User: The target is a GCN5-related N-acetyltransferase from Rhodomicrobium.

Target sequence: MTASPHGPFENLRHDLGDALILRPLKPEHAKALGAAMAEIPPWSVVNWSAPSIAASLQREVPALKRFEVLQDGRLAGIVAIQNPFLHGPYLQLFCVLPEFQGRGLGHRLLQWMEDEAHKGGARQLWLCVSTFNTRAEALYRRFGFEQAGLFDKLAIDESDEIFMRKRLF

Starting minibinder: MSKEQKKIEKLLDKMDKKLKKEMKKDVKKDDFDAYLIHSQAYMIYLVLKHEFDESIKNGDEFKFNEDDLKQFVSKEAYDEFLKLIND

Folding the sequences together gives this model.
């Protein structure tokens, strides 16, 4: 039996250029991320508390990899990838902190996810987005995600969740 | 639809309602971690629902591969899904 190269999302450091780095989430950053996420959509709209988000970020989940996003050495967000998922990775959490928004980081992070998925031979990428989160939905559609399903009133009665897919071949 | 197909359809409807109820409870209790786990279990339901609907459309027997599903979702989410369907 020969050892295989590591699969996608396994590097301890992903250098995306221009001082944009992803690395495994440090547990001590969970409180700061929870506090920040609780104040921005979609988490603020559903009304998730900072402590509840922080607790989730600290729990080990098999096949889930959480990456902190660093821009110029500063904490700029979080990306969490469930891999494997339905013949390709699922973007479980995706947050660019407000100070770092509007710089194209969202697109660069989605491109990183796709590049890593290609290394693993994935057929597709998956995510969910709330219908009230129109900015994120627009980004995903520009990146090539299309609706694959709709979850009516899943998190709150006033909003549906769009299950989206991007095919990679 | 056959008698067996109607039984499966009712089971799938029950799973949908039960999982949505659990996720709404998670939001109410402010339990983000439980919500994420149950939402992954709901995605397993969506796969099963899709495969069932295709089997009806094509006149095929409803089948799925549990081992493939476990490869695609966390063990914790899969175990919670099993717990819910066996209630």
């Amino acid at each position: 039996m020969t050892a295989s190269p590591h699969g996608p999302f396994e590097n301890l450091r992903h250098d995306l250029g221009d001082a944009l780095i992803l690395r495994p989430l440090k547990p001590e950053h969970a409180k700061a991320l929870g506090a920040a996420m609780a104040e921005i959509p979609p988490w603020s709209v559903v009304n998730w508390s900072a402590p509840s988000i922080a607790a989730s970020l600290q729990r080990e989940v098999p096949a889930l990899k959480r990456f902190e996003v660093l821009q110029d050495g500063r904490l700029a967000g979080i990306v969490a990838i469930q891999n494997p998922f339905l013949h390709g990775p699922y973007l479980q959490l995706f947050c660019v902190l407000p100070e770092f928004q509007g710089r194209g980081l969202g697109h660069r992070l989605l491109q990183w996810m796709e590049d890593e998925a290609h290394k693993g031979g994935a057929r597709q990428l998956w995510l969910c987005v709330s219908t009230f989160n129109t900015r994120a939905e627009a980004l995903y559609r520009r990146f090539g995600f299309e609706q694959a399903g709709l979850f009516d009133k899943l998190a709150i009665d006033e909003s549906d969740e769009i299950f989206m897919r991007k095919r990679l071949f | 639809m056959s008698k067996e197909q109607k039984k499966i359809e009712k089971l799938l409807d029950k799973m949908d309602k039960k999982l949505k109820k659990e996720m709404k409870k998670d939001v109410k209790k402010d339990d983000f971690d439980a919500y994420l786990i149950h939402s992954q279990a709901y995605m397993i339901y969506l796969v099963l629902k899709h495969e069932f609907d295709e089997s009806i459309k094509n006149g095929d027997e409803f089948k799925f591969n549990e081992d493939d599903l476990k490869q695609f979702v966390s063990k914790e989410a899969y175990d919670e899904f099993l717990k819910l369907i066996n209630d």

Advisor: All structures and binding outcomes here are predicted, and none is measured.

User: If M43L+F72A were the only difference from the starting binder, would binding remain the same?

Advisor: No, it is predicted to increase, making this mutant the current lead. In helix 2, L43 keeps methionine's contacts with target F85, Y90 and F163 and adds W126. In helix 3, A72 gives up most of phenylalanine's packing but forms a backbone hydrogen bond with target L86. Either substitution could be responsible.

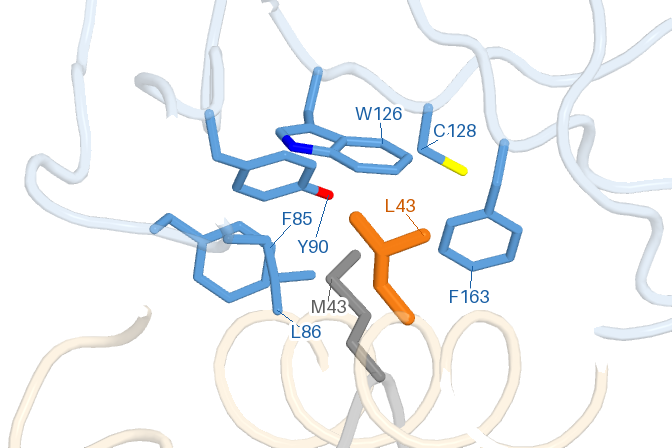
M43L near target F85, Y90, W126 and F163, with the old side chain gray, the new one orange and target residues blue. Here and below, any dashes link polar atoms that lie close in one sampled model; some don't hold up in repeat predictions, and the text doesn't count them.

User: Is binding preserved in the D33E+Y42I mutant?

Advisor: Yes, essentially preserved in the prediction, so the lead stands. In helix 2, E33 loses aspartate's hydrogen bond to target S56 and salt bridge with R59, while I42 adds contact with target L154. Salt bridges form elsewhere and may compensate.

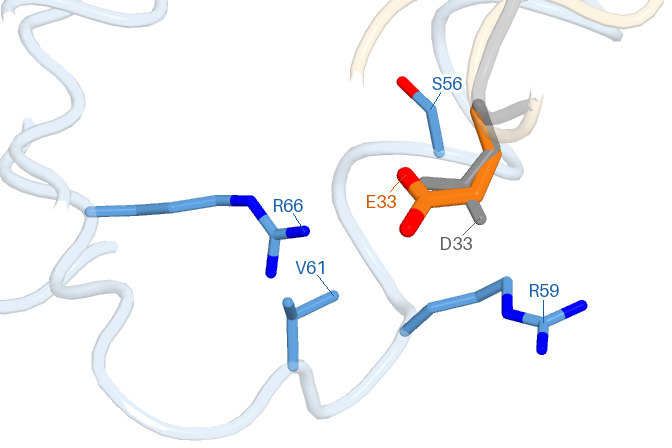
D33E beside target S56 and R59.

User: Tell me what Q40T+A72E does to affinity.

Advisor: It leaves predicted affinity about unchanged, and neither substitution is kept. The shorter T40, in helix 2, no longer reaches target Q82, while E72 gains hydrogen bonds to target H87 and the F85 backbone. These effects may cancel.

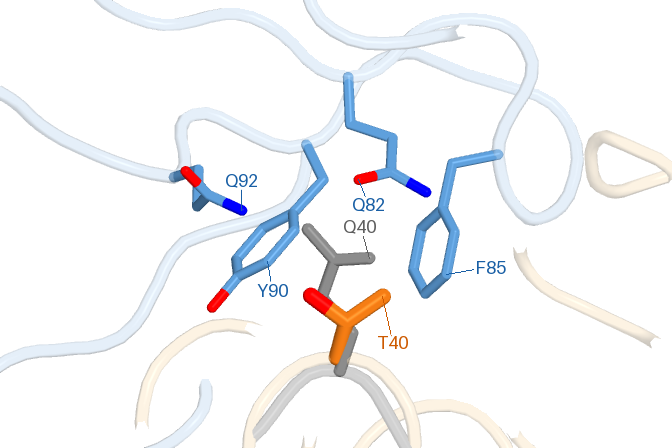
Q40T near target Q82, F85 and Y90.

User: With F32I+D33M, would binding stay the same?

Advisor: No, it is predicted to fall sharply. Binder F32, in helix 2, nestles among target W43, W48, S52, I53, S56 and L93. Isoleucine loses W43, L93 and a backbone hydrogen bond to S52. M33 touches target V61 but gives up aspartate's polar bonds. This pair alone cannot show which loss matters more.

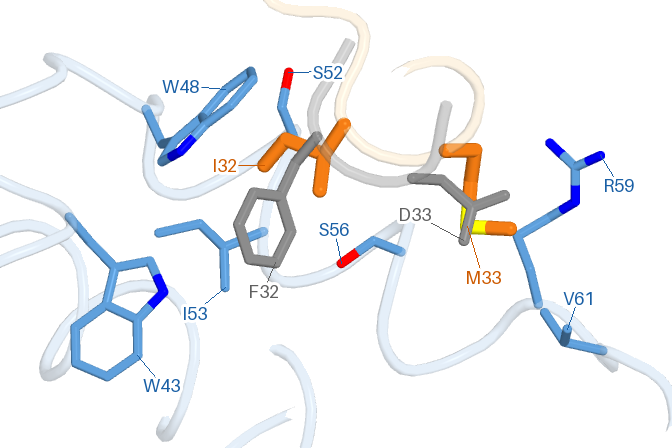
F32I+D33M among target W43, W48, I53, S56 and R59.

User: Does the Q40K mutant preserve binding?

Advisor: Predicted binding is preserved and improved, and this becomes the current lead. Lysine retains glutamine's packing against target Q82, F85 and Y90 and adds a hydrogen bond to Q82. Its long chain plausibly suits lying along aromatic rings while its amine reaches a polar partner.

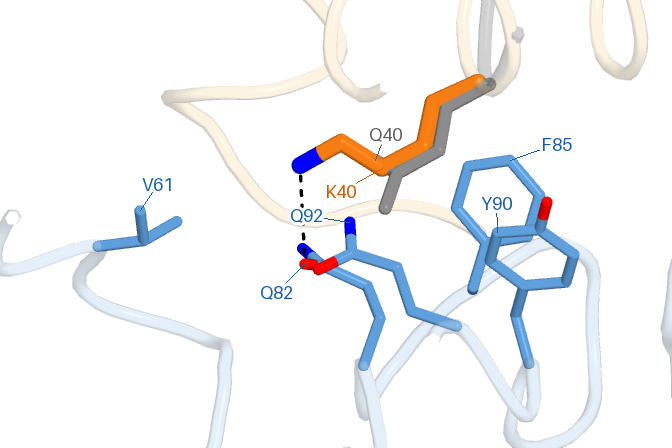
Q40K beside target Q82, F85 and Y90.

User: What does D26Y+D30R do to affinity?

Advisor: It lowers predicted affinity. Position 26, in helix 1, only grazes target W48 with either residue. In the following loop, binder D30 hydrogen-bonds to the side chain and backbone of target S49, whereas arginine bonds to the V46 and N47 backbone instead. Losing the short-range grip on S49 may be the cost, though neither substitution is tested alone.

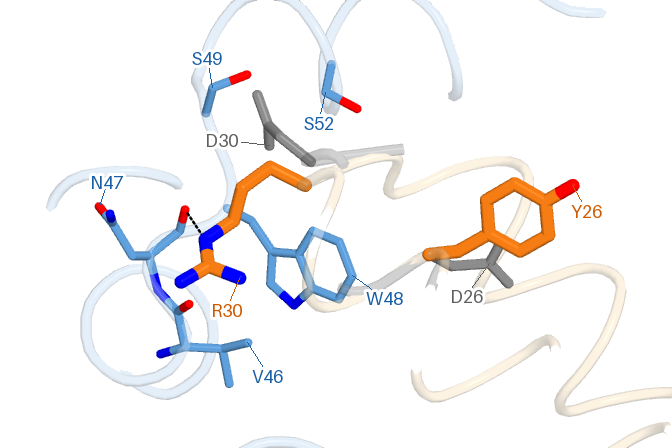
D26Y+D30R near target V46, N47, W48 and S49.

User: If D33E were the only difference from the current lead, would binding remain the same?

Advisor: No, it is expected to decrease. Glutamate keeps the hydrogen bond to target S56 but loses the salt bridge with R59, and binder I37 also loses touch with R59. Aspartate's shorter reach seems to fit better here, although the earlier mutant pairing D33E with Y42I shows no net penalty.

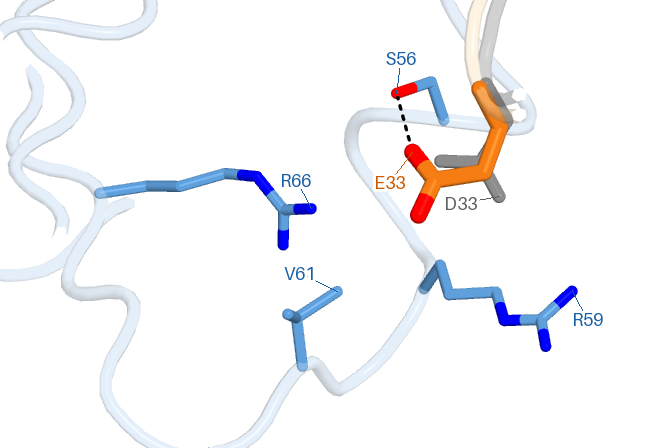
D33E next to target S56, R59 and V61.

User: Is binding preserved with Y35W+I44Q?

Advisor: No, the prediction has it reduced. Both positions lie in helix 2. W35 adds target A155 and E161 to tyrosine's contacts with W48 and L154, but binder F32 and D33 lose interactions with target S56. Q44 puts a polar amide against the hydrophobic target F85 and L86. Either crowding or that mismatch could be to blame.

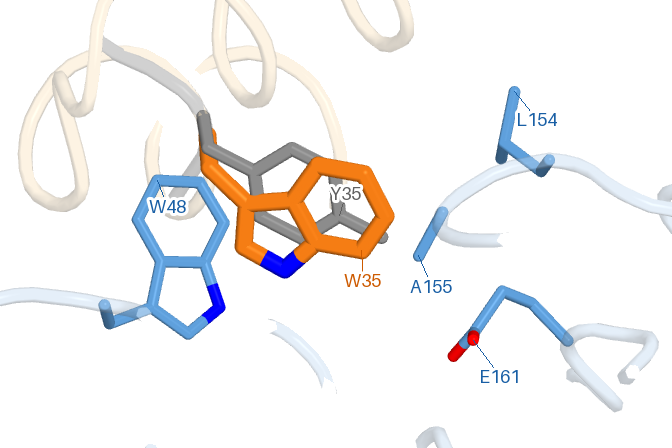
Y35W near target W48, L154, A155 and E161.

User: Tell me what F32I alone does to affinity.

Advisor: It greatly lowers predicted affinity, so it suffices for a large loss without D33M. Contacts with target W43 and L93 again disappear, as does the backbone bond to S52. A short, branched side chain apparently cannot fill the pocket as the ring does.

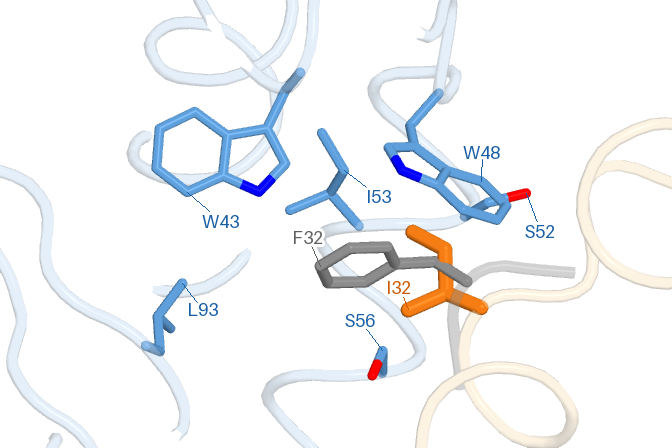
F32I among target W43, W48, I53 and L93.

User: Would binding remain the same with F32A?

Advisor: No, the model again shows a steep decrease. Alanine keeps the backbone bond to target S52 but packs only against W48 and S52. This points to pocket filling, more than that bond, as the main contribution of binder F32.

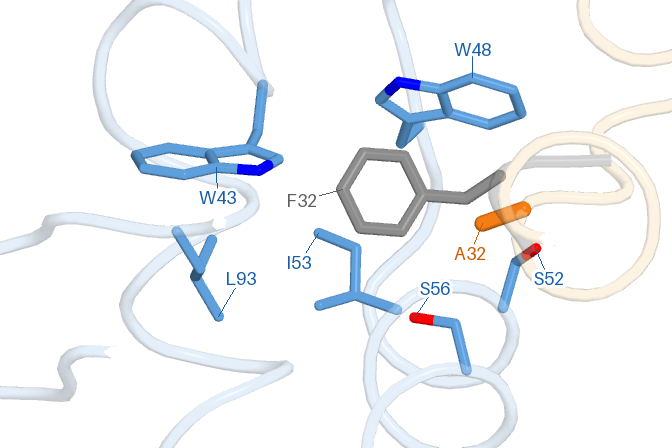
F32A with target W43, W48, S52, I53 and L93.

User: Does K20G+A77S preserve binding?

Advisor: Yes, predicted binding is essentially preserved, and the lead is unchanged. Glycine removes lysine's packing from helix 1 onto target F151, while position 77, in helix 4, hardly meets the target either way. Binder K40 also loses its hydrogen bond to target Q82, so that bond may not fully explain the Q40K gain.

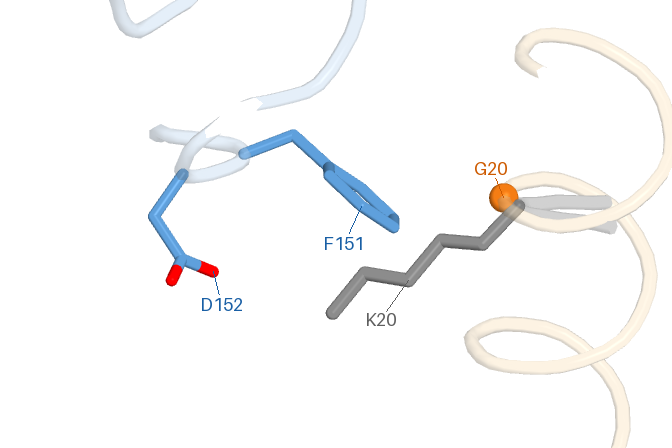
K20G near target F151 and D152.

User: What does Y42M+V47Y do to affinity?

Advisor: It raises predicted affinity, and this mutant becomes the current lead. In helix 2, M42 keeps target F151 but releases F163. Y47 meets target L86 and W126 as valine does, perhaps covering them more fully. Binder D16 and L19 now pack against target F151, and binder K20 bonds to the target's D152 backbone. The credit cannot be divided between the substitutions.

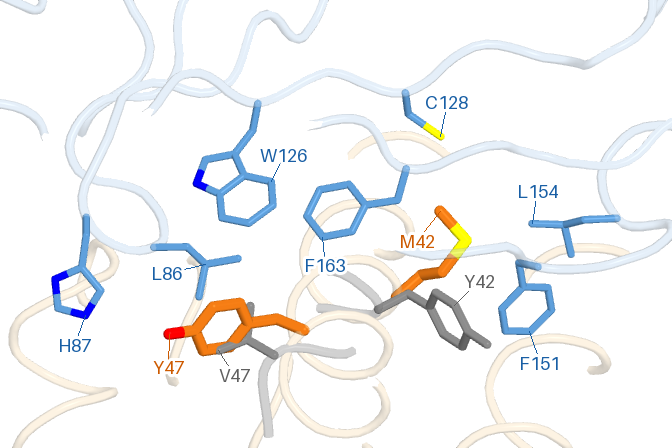
Y42M+V47Y near target L86, W126, F151 and F163.

User: If V73I were the only change, would binding remain the same?

Advisor: No, it is predicted to decrease. This loop position packs against target F85 and L86 with either residue, so its own contacts do not explain the drop. The added bulk may shift the binder, since its K40 loses the bond to target Q82 and contact with Y90.

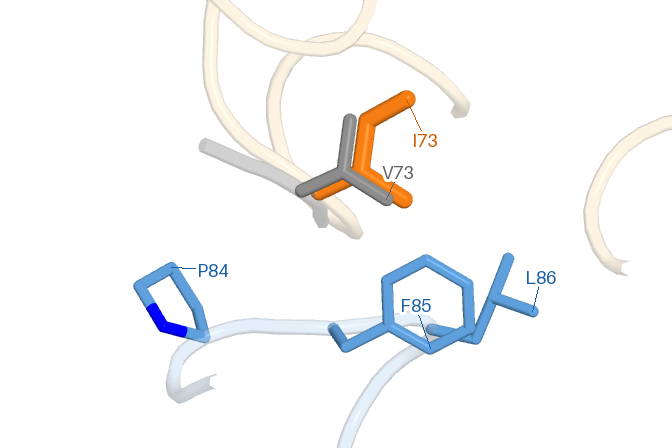
V73I beside target P84, F85 and L86.

User: Is binding preserved in the F32M+L46A mutant?

Advisor: No, modelled binding is reduced. Methionine keeps most of phenylalanine's contacts, including target W43, but misses L93. That may be why the loss is milder than with isoleucine or alanine. A46, in helix 2, still touches target F151 and F163 but offers less surface than leucine, so it may contribute too.

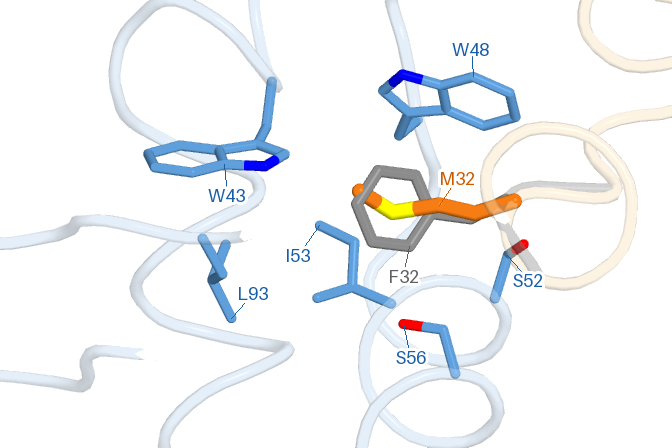
F32M among target W43, W48, I53 and L93.

User: Tell me what D33Q+D68E does to affinity.

Advisor: It leaves predicted affinity about the same, and the lead stays. Q33 still packs against target S56 and R59 without the hydrogen bond or salt bridge, while position 68, in helix 3, makes no lasting target contact. The salt bridge therefore seems dispensable, and its loss alone may not explain the D33E result.

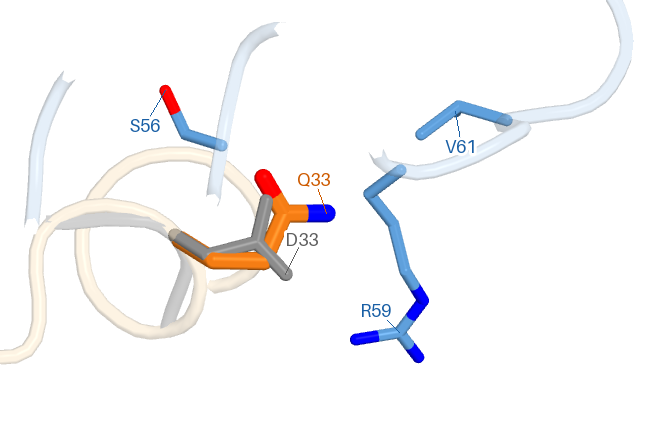
D33Q beside target S56, R59 and V61.

User: Which design is best overall?

Advisor: The current lead, carrying Q40K+Y42M+M43L+V47Y+F72A, is predicted to bind far better than the start, with a confidently modelled interface.

Final sequence: MSKEQKKIEKLLDKMDKKLKKEMKKDVKKDDFDAYLIHSKAMLIYLYLKHEFDESIKNGDEFKFNEDDLKQAVSKEAYDEFLKLIND

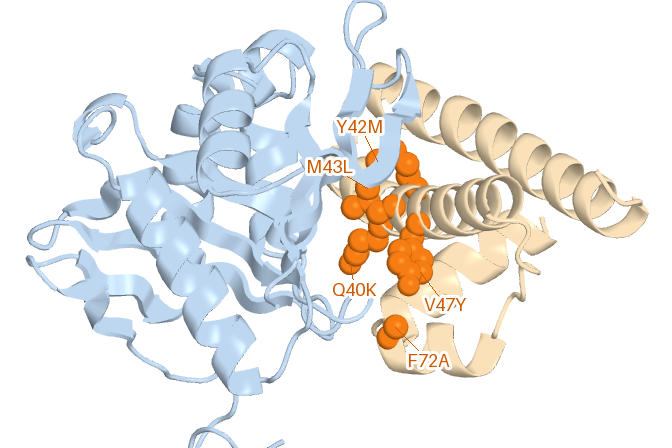
The final complex, with the target pale blue, the binder pale orange and side chains that differ from the start as orange spheres.

User: What does this target want from a binder?

Advisor: Above all, the predictions favor phenylalanine at binder position 32, filling the pocket lined by target W43, W48, I53 and L93. Nearby, they favor aspartates at 30 and 33, facing target S49 and S56/R59 respectively, though 33 appears to tolerate glutamine.

Further along helix 2, they favor lysine at 40 against target Q82, F85 and Y90, and hydrophobic side chains over target F85, L86, W126, F151 and F163. Binder M42, L43, I44, L46 and Y47 supply these, although their support comes from paired substitutions. Position 72 can be small, bonding through its backbone, and valine suits 73.

The predictions argue against smaller or branched residues at 32, isoleucine at 73, D33E alone, and the pairs D26Y+D30R and Y35W+I44Q.